Editing a minibinder against a JAB domain-containing protein from Lactobacillales

Target sequence: MIDQYLYVELMNKQSFPYALCIQKSALDKIEEEYSHARYWETGGVLFGKISRNRKTIFIDKAESIKGKKLFSLAYIRDGKRAQKIIDSLWQETQGELNYLGEWHTHPNIPPTPSQRDKLTILELTAEKKSNYFPYTILLIMGKDKRLTVTISTEKGVIECTPIL

Starting binder: MTKLELMRLIKKIIKEIRKANPKLSRKQIKEKVREELRKQGIEINSRTNFLIILVLDIIDKMNGRGYAQGGTKEDEEEIKDDEEDL

Co-folded model of the target and the binder:
Amino acid sequence: MIDQYLYVELMNKQSFPYALCIQKSALDKIEEEYSHARYWETGGVLFGKISRNRKTIFIDKAESIKGKKLFSLAYIRDGKRAQKIIDSLWQETQGELNYLGEWHTHPNIPPTPSQRDKLTILELTAEKKSNYFPYTILLIMGKDKRLTVTISTEKGVIECTPIL
Amino acid sequence: MTKLELMRLIKKIIKEIRKANPKLSRKQIKEKVREELRKQGIEINSRTNFLIILVLDIIDKMNGRGYAQGGTKEDEEEIKDDEEDL
């Protein structure tokens, strides 16, 4: 940690030419949700900024969003709820916090993205209408609170990167 | 020395330089950091320059420097200078 940020070294810098930093408070939020949910996957959205030099991405905030169809243990993204929160936060912060991606939990199993997880972030990237950030970041917290980062680009999914 | 230990050292050096010289440009700060790292026996290469840039980005983020879409002329000059270091 440097000044409340965790630096994440990504395995495929050619496809994603950014340094990635995650604020401790965002990680603590995800950990809190992981600890309280027992067997259920929980999740939500990520917000932050790109540095002036366009070389560093800061994930500053994680928000919890109730998923769709809570009759299963799996987290299923509710796009309408997500869009409401994204729009609200954009207005409240006057554009200071931008949507960067998604997070969810894998209680007691590895934080490896499923095929559905990968398809979801590919679809989210394809739906983007702005050139500001043409990627979708996925954070998953799994067994022993271990973290992974997976990133969708216009050309595909970058290989999952463990965070220590 | 680990990457994290080097980043912490770079942070300390940047803070000391800015305290002593509050009006330096980003380019001037990067060069003074390199001079100090060389004095401490640390090789300057593309990896070291990347870490200097990253730590500057973190410090500036914490100090509330703007991260607006669309750049000013100063922003574009900083981008070009950072790219030359990499």

Every structure and outcome here is a computed prediction, and none has been confirmed by experiment.

Does Y67E qualify as an improvement? It doesn't; predicted binding falls sharply. The binder's loop residue Y67 rests against target K49, S51, R52 and F58, while the variant cannot be placed reliably. Glutamate's charge might suit those basic neighbors, but apparently cannot replace a broad ring.

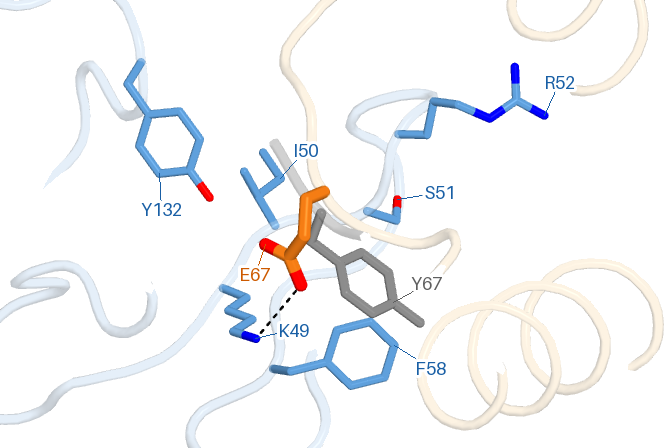
Y67E near target K49, S51, R52 and F58, with the old side chain gray, the new one orange and target residues blue. Dashes in these pictures mark polar contacts in a single prediction; the text counts only contacts that most of the models share.

Is it true that K61N would impair recognition of the target? No, predicted recognition stays about steady. In binder helix 3, asparagine keeps lysine's hydrogen bond to target Y5 and its contact with F58, but loses the salt bridge to D60. That bridge seems dispensable, though new contacts elsewhere may compensate. The parent sequence keeps K61.

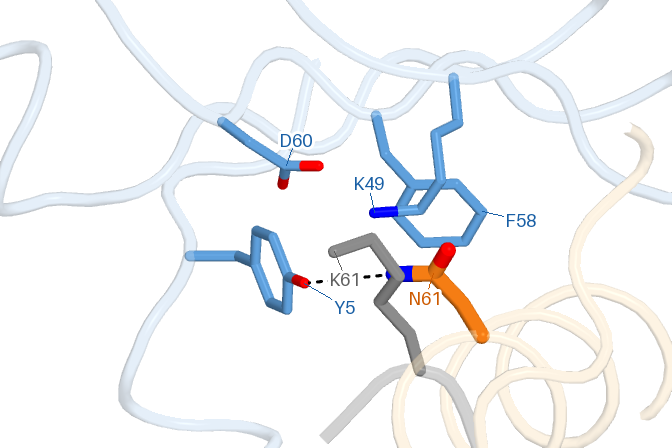
K61N beside target Y5, K49, F58 and D60.

After D82S, how well does this binder bind? Probably far less well than before. D82, in binder helix 4, hydrogen-bonds to target N53, and the variant finds no dependable fit. Serine may be too short, or too weak an acceptor, to stand in.

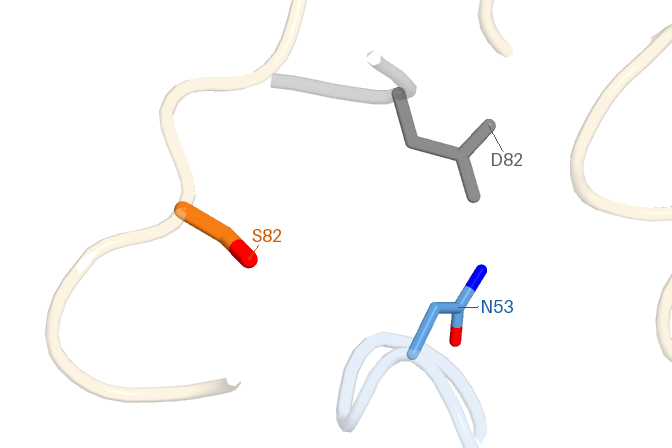
D82S laid onto the parent's pose, beside target N53.

Is binding impaired by R8W+E83Q? Yes, severely in the prediction, which leaves the binder's position uncertain. Binder R8, in helix 1, only grazes target M1 and I2, and E83, in helix 4, only grazes K55. Such faint contacts don't explain the loss.

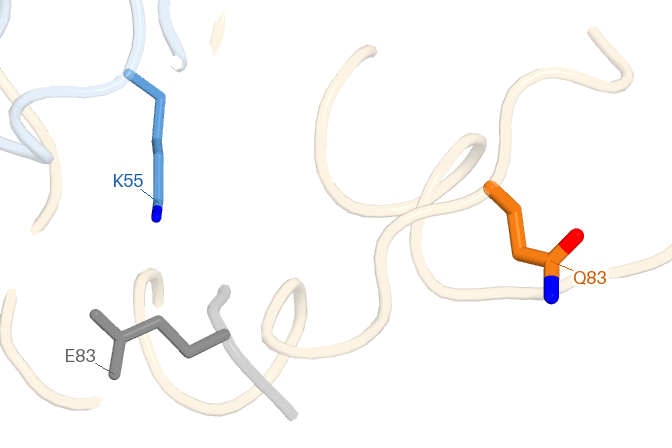
E83Q laid onto the parent's pose, beside target K55.

Does L54R earn a place in the design? It doesn't; computed binding drops steeply. L54, in binder helix 3, lies against target strand residues Y7 and A19. With arginine no convincing complex forms, plausibly because a long, charged side chain is costly to bury on this nonpolar patch.

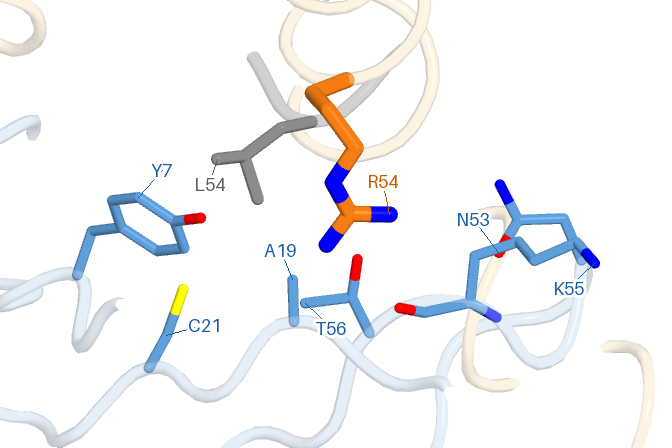
L54R laid onto the parent's pose, near target Y7, A19 and C21.

Would F50Y+D57T harm recognition? It would, and the predicted harm is large. In binder helix 3, F50 touches target A19 while D57 hydrogen-bonds to N53 and T56. The variant has no trustworthy placement, which could reflect the added hydroxyl, the lost carboxylate or both.

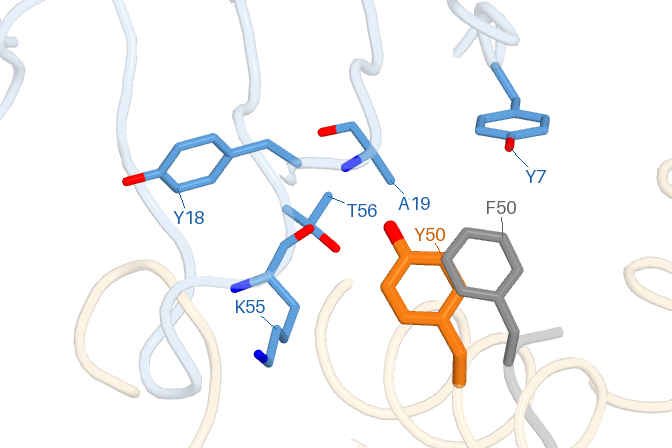
F50Y laid onto the parent's pose, near target Y7, Y18 and A19.

How well does the binder hold on after M62N? Probably much less well. M62, in binder helix 3, leans on target D3 and Y5, and with asparagine the docking becomes uncertain. A short, polar side chain likely covers too little of this surface.

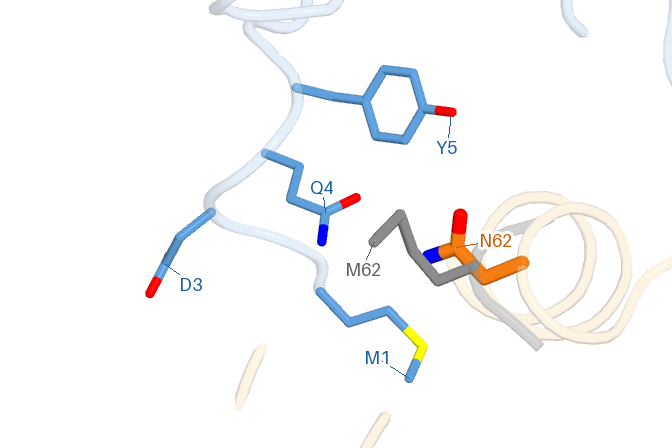
M62N beside target M1, D3, Q4 and Y5.

Is binding weakened by K61Y? Not at all; it is predicted to strengthen. Tyrosine trades lysine's hydrogen bond to target Y5 and salt bridge to D60 for packing against K49, F58 and D60, plus a hydrogen bond to D60. Binder G66 and A68 also gain backbone hydrogen bonds to target R52 and I50. A ring with a polar tip seems to suit this partly aromatic, partly charged site, and K61Y joins the parent sequence.

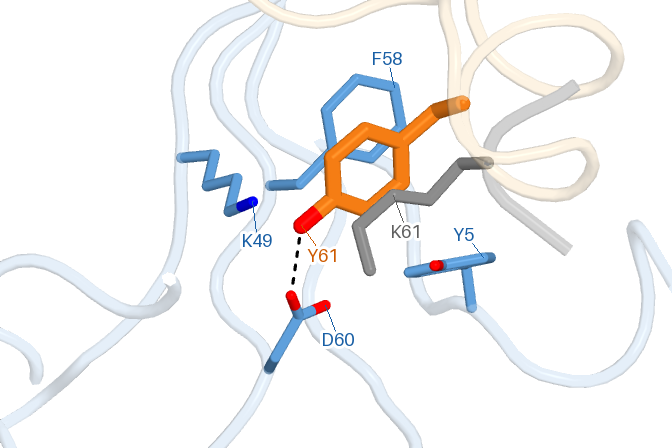
K61Y among target Y5, K49, F58 and D60.

Is R8L+Y61F+A68K+E83D worth keeping? It isn't; predicted binding collapses, with no reliable arrangement of the chains. In the current parent, binder R8 and E83 form salt bridges with target D3 and K55, Y61 hydrogen-bonds to D60, and A68 sits against Y132. The edits disturb all these sites, so none can be singled out.

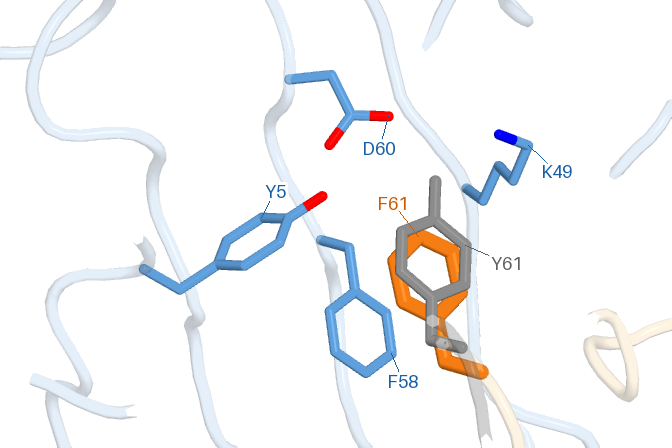
Y61F beside target Y5, K49, F58 and D60.

Is it true that Y67F+A68Q would impair recognition? Yes, predicted recognition declines. Without its hydroxyl, binder residue 67 loses the hydrogen bond it now makes to target E96, and shifts from K49 toward I50, R52 and R54. It takes over the backbone bond to I50 from residue 68, which loses steady contact altogether. Either edit could be behind this seemingly poorer seating of the loop.

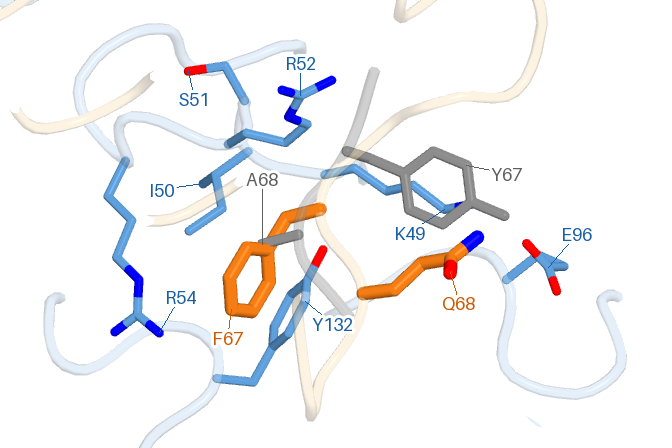
Y67F+A68Q near target K49, I50, R52, R54, E96 and Y132.

After R8Y+G71I+D75Q+I79E, how well does the binder bind? Probably better than before. Binder Y8 swaps the salt bridge with target D3 for packing on I2, and I71 gives the loop a side chain that reaches target N131 and Y132. In binder helix 4, Q75 replaces a salt bridge to target R52 with a hydrogen bond to its backbone, while E79 adds salt bridges to R54 and K55. The credit cannot be divided from this variant alone, and all the edits enter the parent sequence.

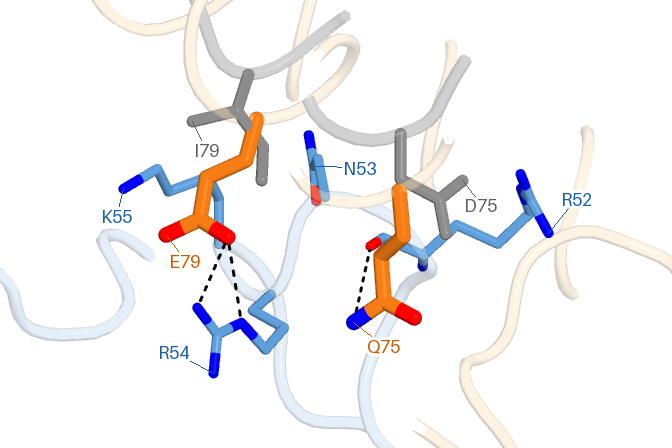
D75Q+I79E along target R52, N53, R54 and K55.

Does binding suffer from L54M+D57A+Q69E+E83L? Yes, heavily in the prediction, and no credible complex emerges. Alanine cannot make binder D57's hydrogen bonds to target N53 and T56, nor leucine E83's salt bridge to K55. Those are plausible causes, though L54M also alters the side chain against target Y7, and Q69E adds a charge at the interface's edge.

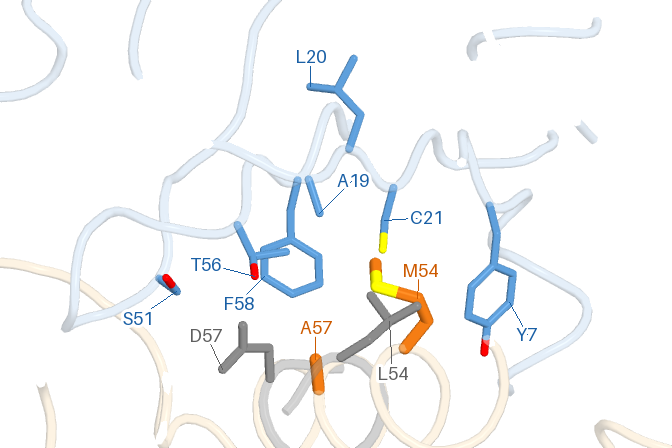
L54M+D57A near target Y7, A19, S51, T56 and F58.

Does E79I count as a gain? It doesn't; predicted binding goes far down. The restored isoleucine touches target N53 and K55 but cannot form glutamate's salt bridges to R54 and K55, and binder I71 slips off target N131 and Y132. This lone reversal shows that E79 matters in the current parent, probably by matching the target loop's positive charge.

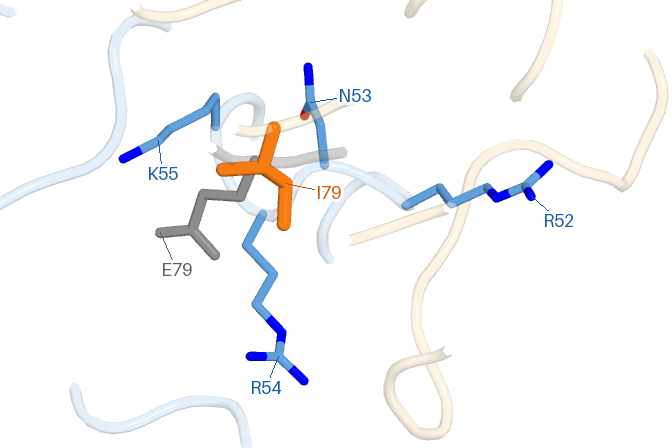
E79I beside target R52, N53, R54 and K55.

Would Y8F+R47K+M62S+E83L hurt recognition? Yes, it is expected to weaken. Binder F8 still meets target I2, but K47, in helix 3, drops arginine's salt bridge to E9. Binder S62 hardly reaches target D3 and Y5, and L83 gives up the salt bridge to K55. Any of these losses may contribute.

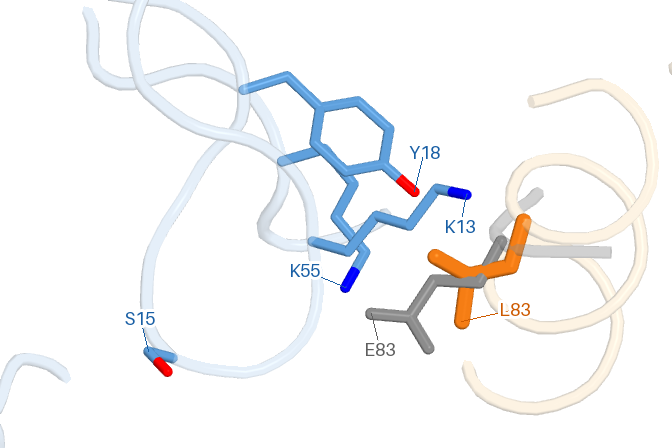
E83L near target K13, S15, Y18 and K55.

How well does the binder bind after M62W+R65G? Probably better. Where methionine met target D3 and Y5, tryptophan spreads across M1, Q4 and Y5. Binder K11 loses its salt bridge to target D3 and moves onto M1 and I2, while Y8 gains a hydrogen bond to D3's backbone. Binder loop residue 65 only brushes target R52 either way. The contacts suggest the larger ring helps, although glycine could contribute by loosening the loop. Both edits are kept.

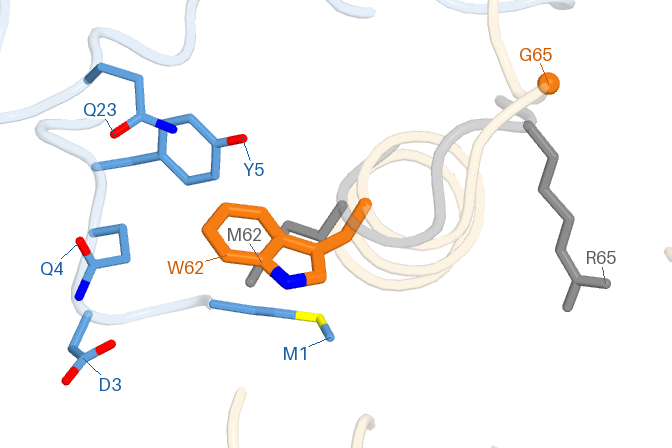
M62W+R65G near target M1, D3, Q4, Y5 and Q23.

The best design overall is R8Y+K61Y+M62W+R65G+G71I+D75Q+I79E, with a confidently modelled interface and far better predicted binding than the start.

Final binder: MTKLELMYLIKKIIKEIRKANPKLSRKQIKEKVREELRKQGIEINSRTNFLIILVLDIIDYWNGGGYAQGITKEQEEEEKDDEEDL

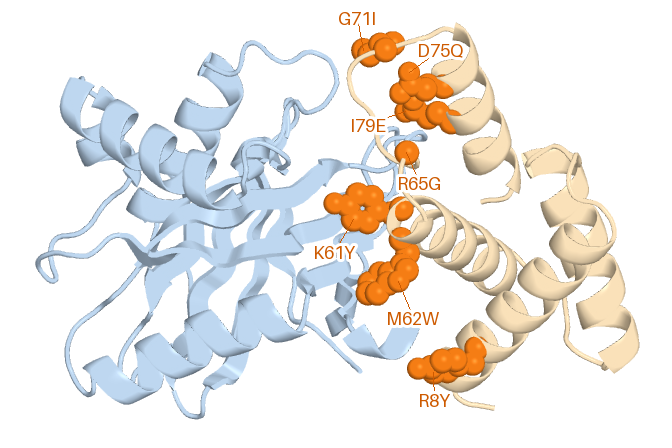
The final complex, with the target pale blue, the binder pale orange and the changed side chains as orange spheres.

Against the target's N-terminus and strands, the predictions favor nonpolar and aromatic binder side chains: leucine at 54 on target Y7, tyrosine at 61 between K49, F58 and D60, and a large residue at 62 over Y5. In the binder's loop, they favor keeping Y67 against target K49 and A68 bonded to the backbone of I50.

Along the target's basic loop from R52 to K55, they favor acidic partners, most clearly binder E79 for R54 and K55 and D82 for N53. Binder Y8, R47, F50, D57, I71, Q75 and E83 also belong to the favored interface, but were only edited alongside others.

The edits to avoid are arginine at binder position 54, glutamate at 67, short polar side chains at 62, and losing the carboxylate at 79 or 82.